Our target is a histidine kinase from Bacillota, or possibly just one domain of that protein. The site we will look at is a largely helical surface where nonpolar, polar and charged side chains lie close together.

Here is the target sequence: MTEDELLENASKLTSITNQLKLISRLIENVEYARLSGDEPTVFYQINSGLLGIINEGLVDIQEVIKGVSDEICPD

And here is the starting binder, an antibody Fv with a heavy and a light chain: VH: QVQLPESGPRLVKPSETLSLTCSVSGESISKSRYIWTWIRQHPGKGLEWIGNIFARGFTNYSPSLKTRLTISIDTSKNQFYLRLNSATAADTAVYYCARIKLSIIEGFLLPLGLDVWGQGTTVTVSS VL: DIVMTQSPLSLPVTPGEPASISCRSSQSVQLSEDINPLDWYLQKPGQSPQLLIYLASNRASGVPDRFSGSGSGTYFTLKISRVEAEDVGVYYCMQELMLPPTFGQGTKVEIK

Backbone model:
Amino acid sequence: MTEDELLENASKLTSITNQLKLISRLIENVEYARLSGDEPTVFYQINSGLLGIINEGLVDIQEVIKGVSDEICPD
Amino acid sequence: QVQLPESGPRLVKPSETLSLTCSVSGESISKSRYIWTWIRQHPGKGLEWIGNIFARGFTNYSPSLKTRLTISIDTSKNQFYLRLNSATAADTAVYYCARIKLSIIEGFLLPLGLDVWGQGTTVTVSS
Amino acid sequence: DIVMTQSPLSLPVTPGEPASISCRSSQSVQLSEDINPLDWYLQKPGQSPQLLIYLASNRASGVPDRFSGSGSGTYFTLKISRVEAEDVGVYYCMQELMLPPTFGQGTKVEIK
Repeated sequence: MTEDELLENASKLTSITNQLKLISRLIENVEYARLSGDEPTVFYQINSGLLGIINEGLVDIQEVIKGVSDEICPD
Repeated sequence: QVQLPESGPRLVKPSETLSLTCSVSGESISKSRYIWTWIRQHPGKGLEWIGNIFARGFTNYSPSLKTRLTISIDTSKNQFYLRLNSATAADTAVYYCARIKLSIIEGFLLPLGLDVWGQGTTVTVSS
Repeated sequence: DIVMTQSPLSLPVTPGEPASISCRSSQSVQLSEDINPLDWYLQKPGQSPQLLIYLASNRASGVPDRFSGSGSGTYFTLKISRVEAEDVGVYYCMQELMLPPTFGQGTKVEIK
């Protein structure tokens, strides 16, 4: 693996960390609303497709991780 | 340039099914950040929301139409559809398809309004 | 369902003068202190509606800055600082907080 390929893969992993932080913030906000009894906020987030957006983000992260793993592991 | 032309029969007989297609161009319908929407406008009247669909097939329907209404999506054709069973004269209207873009703002998922509309298609329900 | 009531229903205007349209909801459409899912649309004669304002106060792309939105909770206002001839048509508010999303009945703006 070249130095350029290592740096590219490290950049992909850093981007994943930022995506995970965004997903965590979405989850924290809706959970805070639920624990606070703010049902309108919870319903609004679910009806706007929050769970679908989170799932798509996680699938994208999985695809990037698989890509990096395949480049590091020469199977 | 995103465009949302509506198509389908312009005359529907009472008791038959009203069926419309929205063909999306300039954008992939499979992106989860969009909600695909049907709106109608009765002659000389205001706008009425009919329902919406997400890329993964989740739907919401107007309570007044729910028992007769099906909205579906075909991501391979980049199209979504309206099907309204048991049509009556009260279903005569201009039908629009439209798009909502979702954005994450301050840790919330927020709709940014119906930012792209089709040109509309007039459907008449008459003998 | 949240009922959206617009005032006035008809608004004759003189070009160059300001105009104001209000929209009142039967229930609060406020999500948080600064977030109100309330849109404004303009339907020009013979055209599809076009988005003017989203989230109560944000102008959509390409909308002139003479249009501004304000308000929160149950009362919202669309203002046109200097009306132009191209601004004629029917203006609608719409709430997106609760299913089903609901429109106001419309305000027809026309040159007097």

Residues are numbered sequentially along each chain, not by an antibody convention. Every structure and binding effect here is a computed estimate that only experiments could confirm. In each round, a mutation is made in the best design so far, which we call the reference, and is compared with it. We begin with a reference that the model cannot place on the target with confidence.

Round one makes light P37G, in CDR-L1, and it is predicted to weaken binding. Trading proline for glycine generally loosens a loop, but neither design has a reliable pose, so there are no contacts to explain the result. We keep the proline.

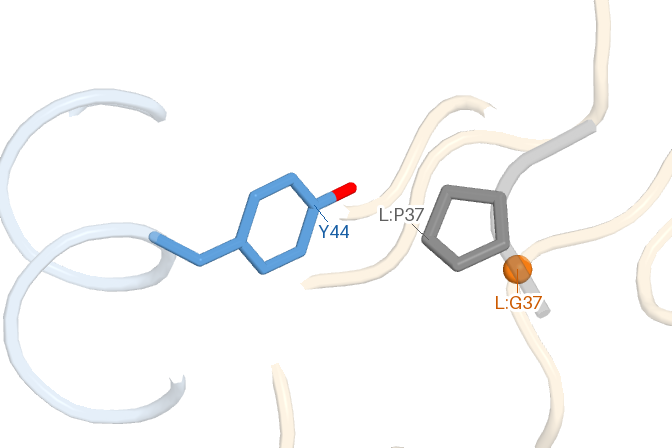
Light P37G is shown near target Tyr44, with the old side chain in gray, the new one in orange and target residues in blue. Only one of the repeated predictions is pictured each time, with dashes for its possible hydrogen bonds; the discussion ignores those that don't recur across predictions.

Round two makes heavy S32D, in CDR-H1, which is predicted to be deleterious. A small, neutral hydroxyl gives way to a negative charge. With the placement uncertain before and after, we cannot say what that charge meets. Serine stays.

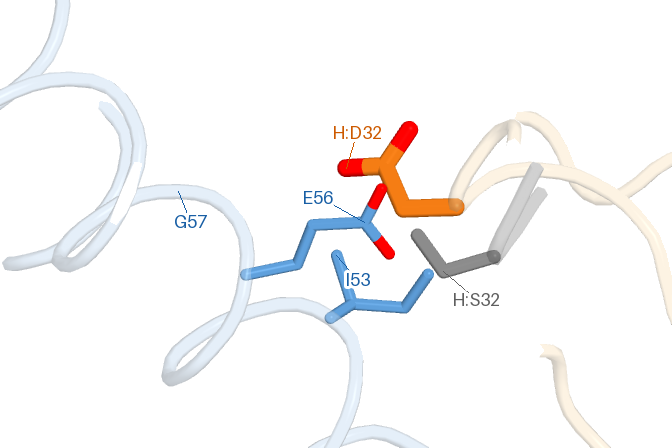
Heavy S32D is shown with target Ile53, Glu56 and Gly57.

In round three we have heavy F54Y, in CDR-H2, and the design is less likely to bind, by the model. The mutation keeps the aromatic ring and adds a hydroxyl at its tip. Again there is no dependable structure from which to read a cause, and the mutation is dropped.

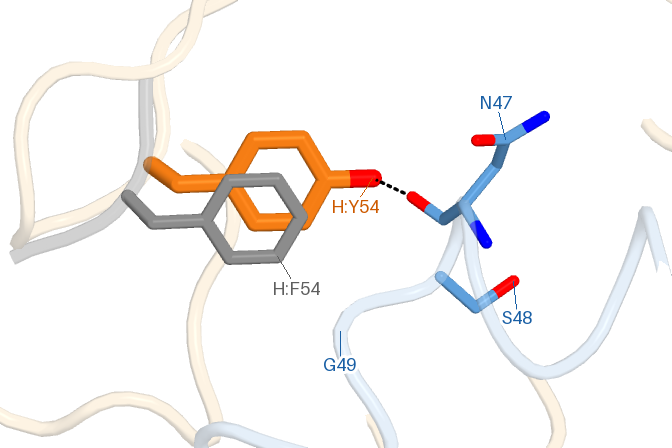
Heavy F54Y is shown with target Asn47, Ser48 and Gly49.

Round four, heavy I104W in CDR-H3, is predicted to impair binding. Tryptophan offers a much larger surface than isoleucine, yet the antibody still has no settled position, so the reason remains open. The starting design is still our reference.

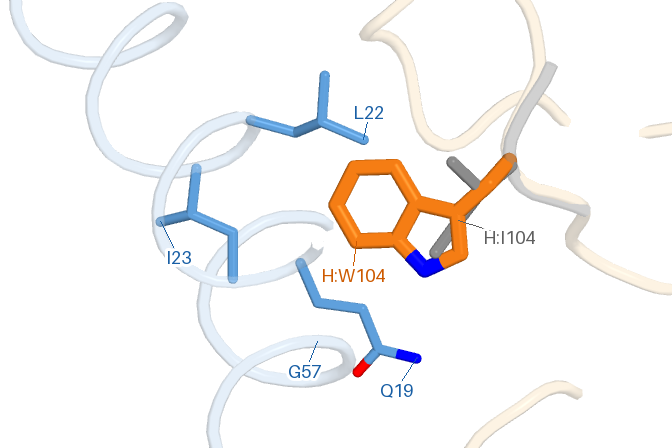
Heavy I104W is shown with target Gln19, Leu22, Ile23 and Gly57, with the old binder laid onto the new pose.

Round five makes light L97F, in CDR-L3, and it is predicted to strengthen binding. With leucine the pose is uncertain, whereas with phenylalanine we get a credible complex in which the new ring rests against target Pro40 and Tyr44. Aromatic rings pair well with both proline and tyrosine, so a reasonable inference is that this broad, flat side chain gives the light chain an anchor. We carry it forward as the new reference.

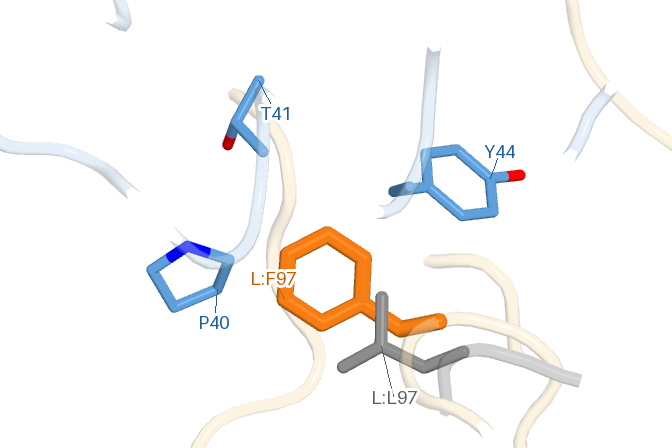
Light L97F is shown with target Pro40, Thr41 and Tyr44.

Round six brings heavy F54Q, which is predicted to be advantageous. In the reference, this CDR-H2 phenylalanine lies against target Ser48 and Gly49. Glutamine instead forms a hydrogen bond to the backbone of target Ser48. Its neighbors engage too: heavy Phe58 now touches target Asn47, and heavy Asn60 hydrogen-bonds to that residue's backbone, while heavy Leu109 gives up its contact with target Gly49.

This stretch of the target offers accessible backbone, and a flexible amide probably suits it better than a ring. Tyrosine has a polar tip as well, but it is bulkier and was tried in a different background. Glutamine joins the reference.

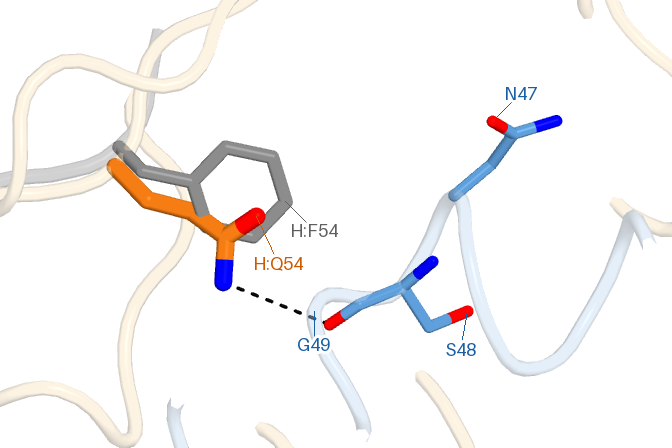
Heavy F54Q is shown with target Asn47, Ser48 and Gly49.

Round seven is heavy L109Y, in CDR-H3, and it is predicted to weaken binding. Leucine nestles against target Ser48, Leu50 and Ile53 and has a backbone hydrogen bond with target Gln45. Tyrosine keeps all of that and reaches target Gly49, and heavy Leu102 picks up target Ser48. Elsewhere, though, hydrogen bonds disappear, between heavy Asn60 and target Asn47 and between the heavy Glu106 backbone and target Asn29. The larger ring may gain its extra contact by nudging its neighbors out of position. We keep leucine.

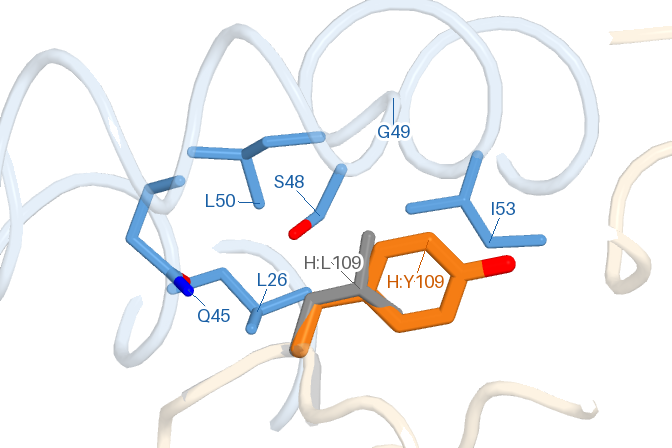
Heavy L109Y is shown with target Gln45, Ser48, Gly49, Leu50 and Ile53.

In round eight, heavy G107E is predicted to be severely damaging. This CDR-H3 glycine makes a backbone hydrogen bond with target Asn29, and with glutamate the model can no longer place the antibody reliably. Glycine permits close approaches and backbone angles that other residues find difficult, so there may simply be no room for a long, charged side chain. Glycine remains.

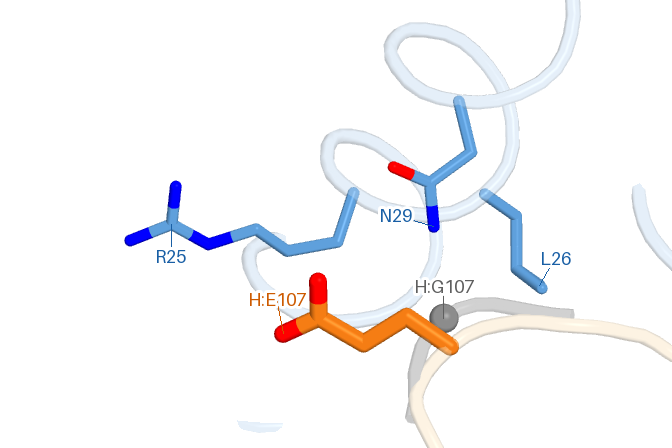
Heavy G107E is shown with target Arg25, Leu26 and Asn29.

Round nine makes heavy L109A, and the design is far less likely to bind, by the model. Alanine removes most of the side chain that meets target Ser48, Leu50 and Ile53, and the pose becomes uncertain. Taken with the tyrosine result, this suggests a nonpolar spot sized for leucine, where too little bulk costs more than too much. The reference is unchanged.

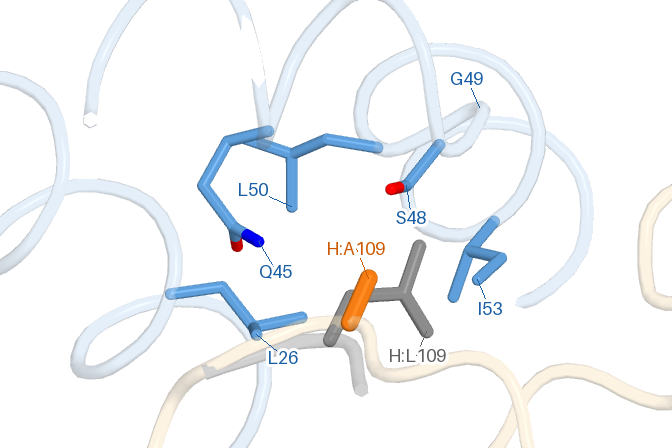
Heavy L109A is shown with target Gln45, Ser48, Leu50 and Ile53.

Round ten, light F97E, is predicted to impair binding greatly. In the current reference the ring covers target Pro40, Thr41 and Tyr44, and with glutamate no trustworthy complex emerges. A carboxylate is costly to bury and cannot replace an aromatic face. Since leucine also leaves the pose unresolved, the ring itself seems to matter, and we retain it.

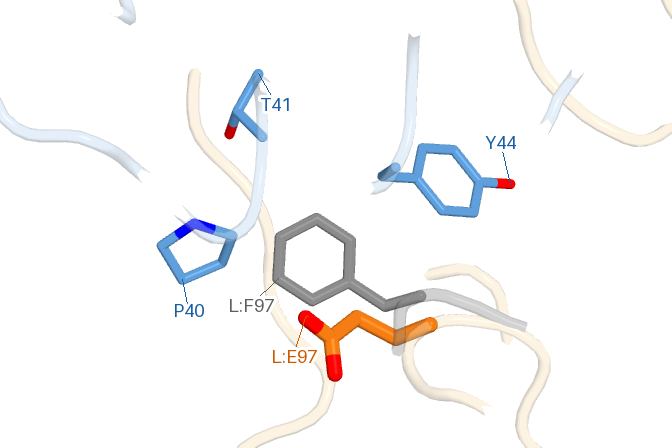
Light F97E is shown with target Pro40, Thr41 and Tyr44.

Round eleven makes heavy F108Y, in CDR-H3, which is predicted to be strongly deleterious. Both rings sit against target Asn29 and Gln45, and no contact is gained or lost elsewhere. The contacts do not explain so large an effect. Phenylalanine stays.

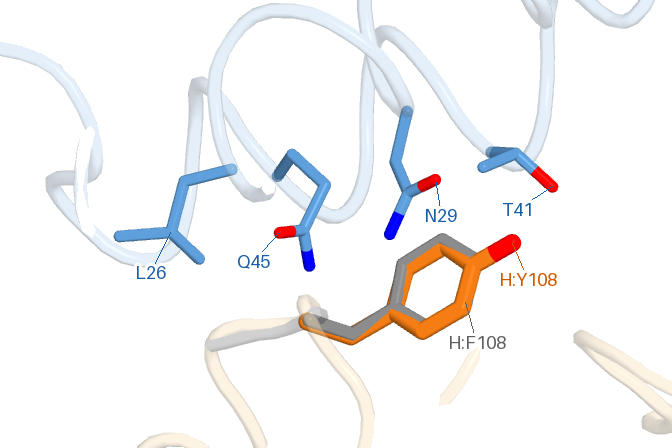
Heavy F108Y is shown with target Leu26, Asn29, Thr41 and Gln45.

In round twelve we have heavy P111L, also in CDR-H3, and it is predicted to improve binding. Proline already leans on target Tyr44. Leucine preserves that contact and adds a backbone hydrogen bond to the same residue. Proline has no backbone NH and restricts the chain's shape, so replacing it may supply a donor or let the loop settle differently. Over in CDR-L1, light Ser32 also gains a hydrogen bond to target Asp38 and a backbone hydrogen bond with target Thr41. This design becomes the reference.

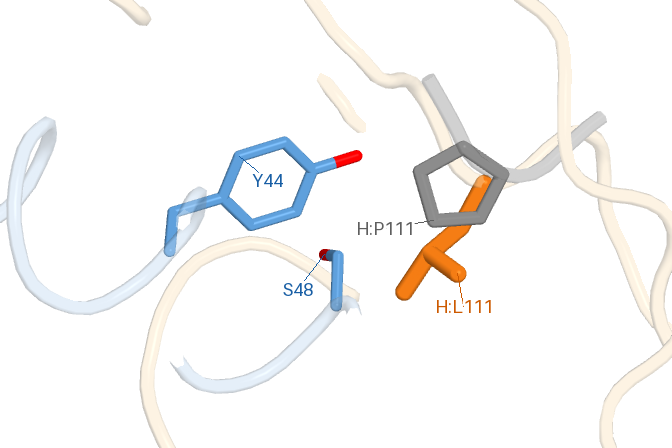
Heavy P111L is shown with target Tyr44 and Ser48.

Round thirteen is light L31F, in CDR-L1, and it is predicted to weaken binding sharply. Either side chain contacts target Thr41 and Tyr44, so the visible differences lie in the heavy chain. Heavy Ser32 still touches target Glu56 but loses its hydrogen bond. Heavy Gln54 moves its bond from the backbone of target Ser48 to that of Gly49, and heavy Phe58 slides from target Asn47 to Gly52. Plausibly, extra bulk on the light side shifts the whole antibody. We stay with leucine.

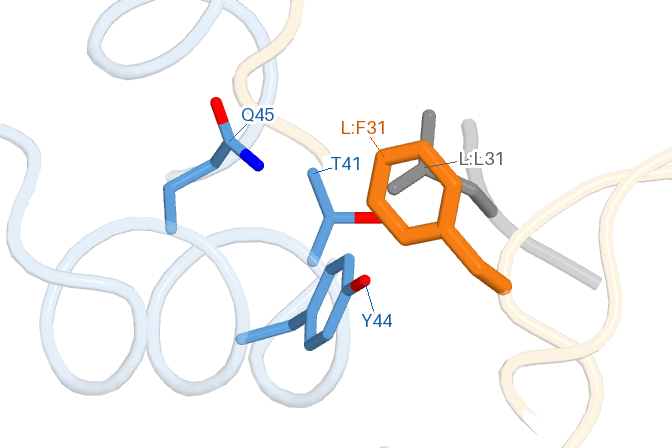
Light L31F is shown with target Thr41, Tyr44 and Gln45.

Round fourteen makes light S32K, and it is predicted to be neutral. Serine has its hydrogen bonds with target Asp38 and Thr41, while lysine makes no lasting contact, even with that aspartate nearby. Those bonds therefore seem to contribute little, which hints that the predicted benefit of heavy P111L comes mainly from its own loop. With nothing gained, serine is retained.

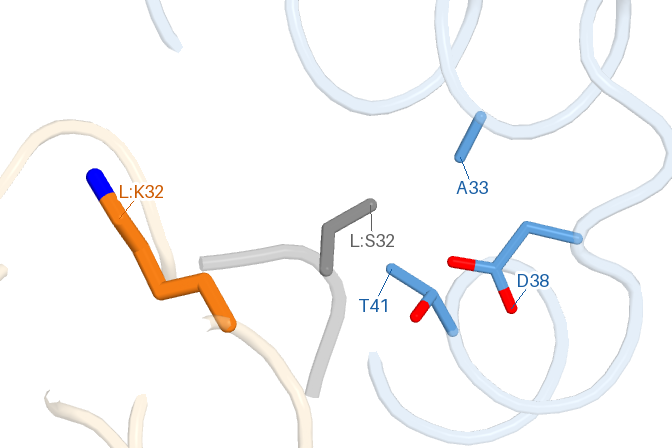
Light S32K is shown with target Ala33, Asp38 and Thr41.

In round fifteen, heavy F108N is predicted to be damaging. Where phenylalanine lies firmly against target Asn29 and Gln45, asparagine only grazes them and target Leu26. Heavy Leu102 gains contact with target Ile53, and heavy Leu111 with target Ser48. However, heavy Gln54 loses its bond to the target Ser48 backbone, and heavy Phe58 leaves target Asn47 and Gly49. Although its partners are polar, the ring at heavy position 108 appears to fill space that a small amide cannot. The reference holds.

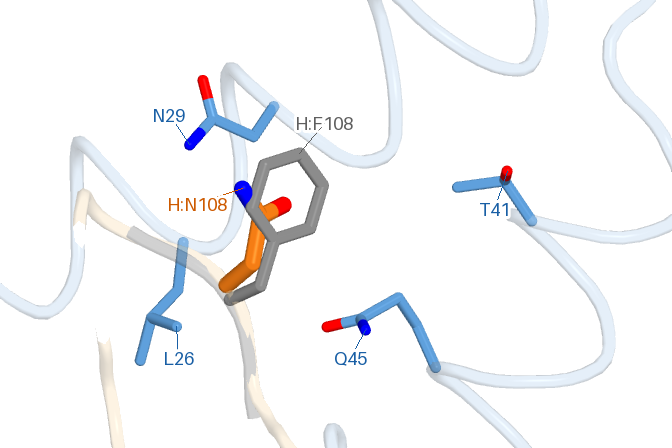
Heavy F108N is shown with target Leu26, Asn29, Thr41 and Gln45.

Round sixteen makes heavy F108Y on the current reference, where it is predicted to be tolerated, with essentially no change. The ring still meets target Asn29 and Gln45. Heavy Arg56 gains a hydrogen bond to the backbone of target Gly49, and light Ser32 loses its bonds with target Asp38 and Thr41.

The only sequence difference from round eleven is heavy P111L, so perhaps the loop accommodates the hydroxyl more easily without that proline. The same mutation can fare quite differently in different backgrounds. It brings no advantage here, so we keep phenylalanine.

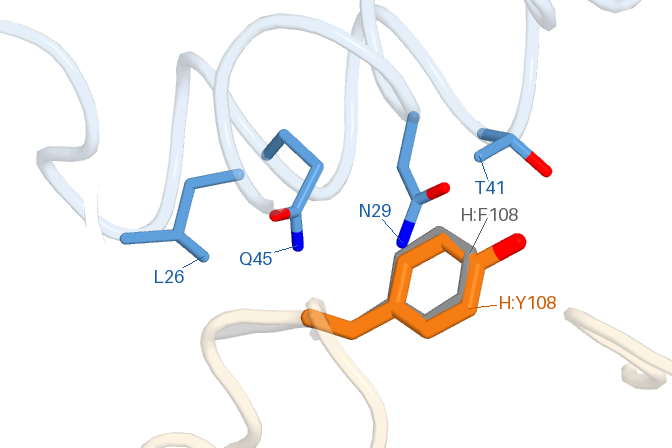
Heavy F108Y is shown with target Leu26, Asn29, Thr41 and Gln45.

Round seventeen makes heavy R56G, in CDR-H2, and the design is about as likely to bind as the reference, by the model. Arginine forms a salt bridge with target Glu56, whereas glycine has no persistent contact. The light Ser32 bonds with target Asp38 and Thr41 vanish as well. Salt bridges often barely repay the cost of taking their charges out of water, and that may be the case here. Arginine stays.

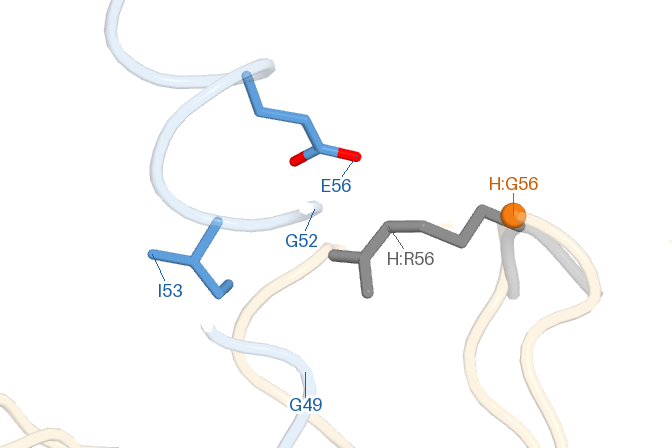
Heavy R56G is shown with target Gly49, Gly52, Ile53 and Glu56.

The best design overall is therefore light L97F + heavy F54Q + heavy P111L. It has a confidently predicted interface and is far more likely to bind than the starting antibody, by the model.

Here is its sequence: VH: QVQLPESGPRLVKPSETLSLTCSVSGESISKSRYIWTWIRQHPGKGLEWIGNIQARGFTNYSPSLKTRLTISIDTSKNQFYLRLNSATAADTAVYYCARIKLSIIEGFLLLLGLDVWGQGTTVTVSS VL: DIVMTQSPLSLPVTPGEPASISCRSSQSVQLSEDINPLDWYLQKPGQSPQLLIYLASNRASGVPDRFSGSGSGTYFTLKISRVEAEDVGVYYCMQEFMLPPTFGQGTKVEIK

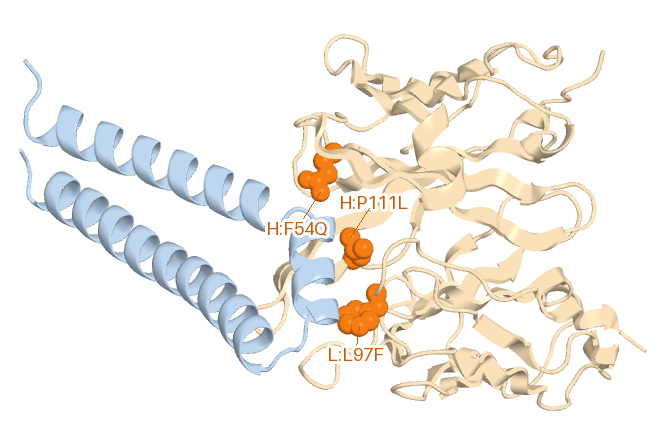
The whole final complex is shown with the target in pale blue, the binder in pale orange and the side chains that differ from the start as orange spheres.

So what does this target want from a binder? Around target Pro40, Thr41 and Tyr44, the predictions favor a fitted nonpolar cover: an aromatic ring at light 97, leucine at light 31, and leucine at heavy 111, where the backbone can also hydrogen-bond. Along CDR-H3 they favor glycine at heavy 107 beside target Asn29, a ring at heavy 108 against target Asn29 and Gln45, with phenylalanine the safer choice, and a medium-sized aliphatic side chain at heavy 109 against target Ser48 and Leu50. At the backbone of target Asn47 and Ser48 they favor amides, glutamine at heavy 54 alongside heavy Asn60, though the latter was never varied.

The polar contacts of light Ser32 and heavy Arg56 appear dispensable. What the predictions disfavor is a negative charge at light 97 or heavy 107, a small side chain at heavy 108 or 109, and a ring in place of leucine at light 31 or heavy 109, where the local contacts survive but hydrogen bonds elsewhere in the interface are lost.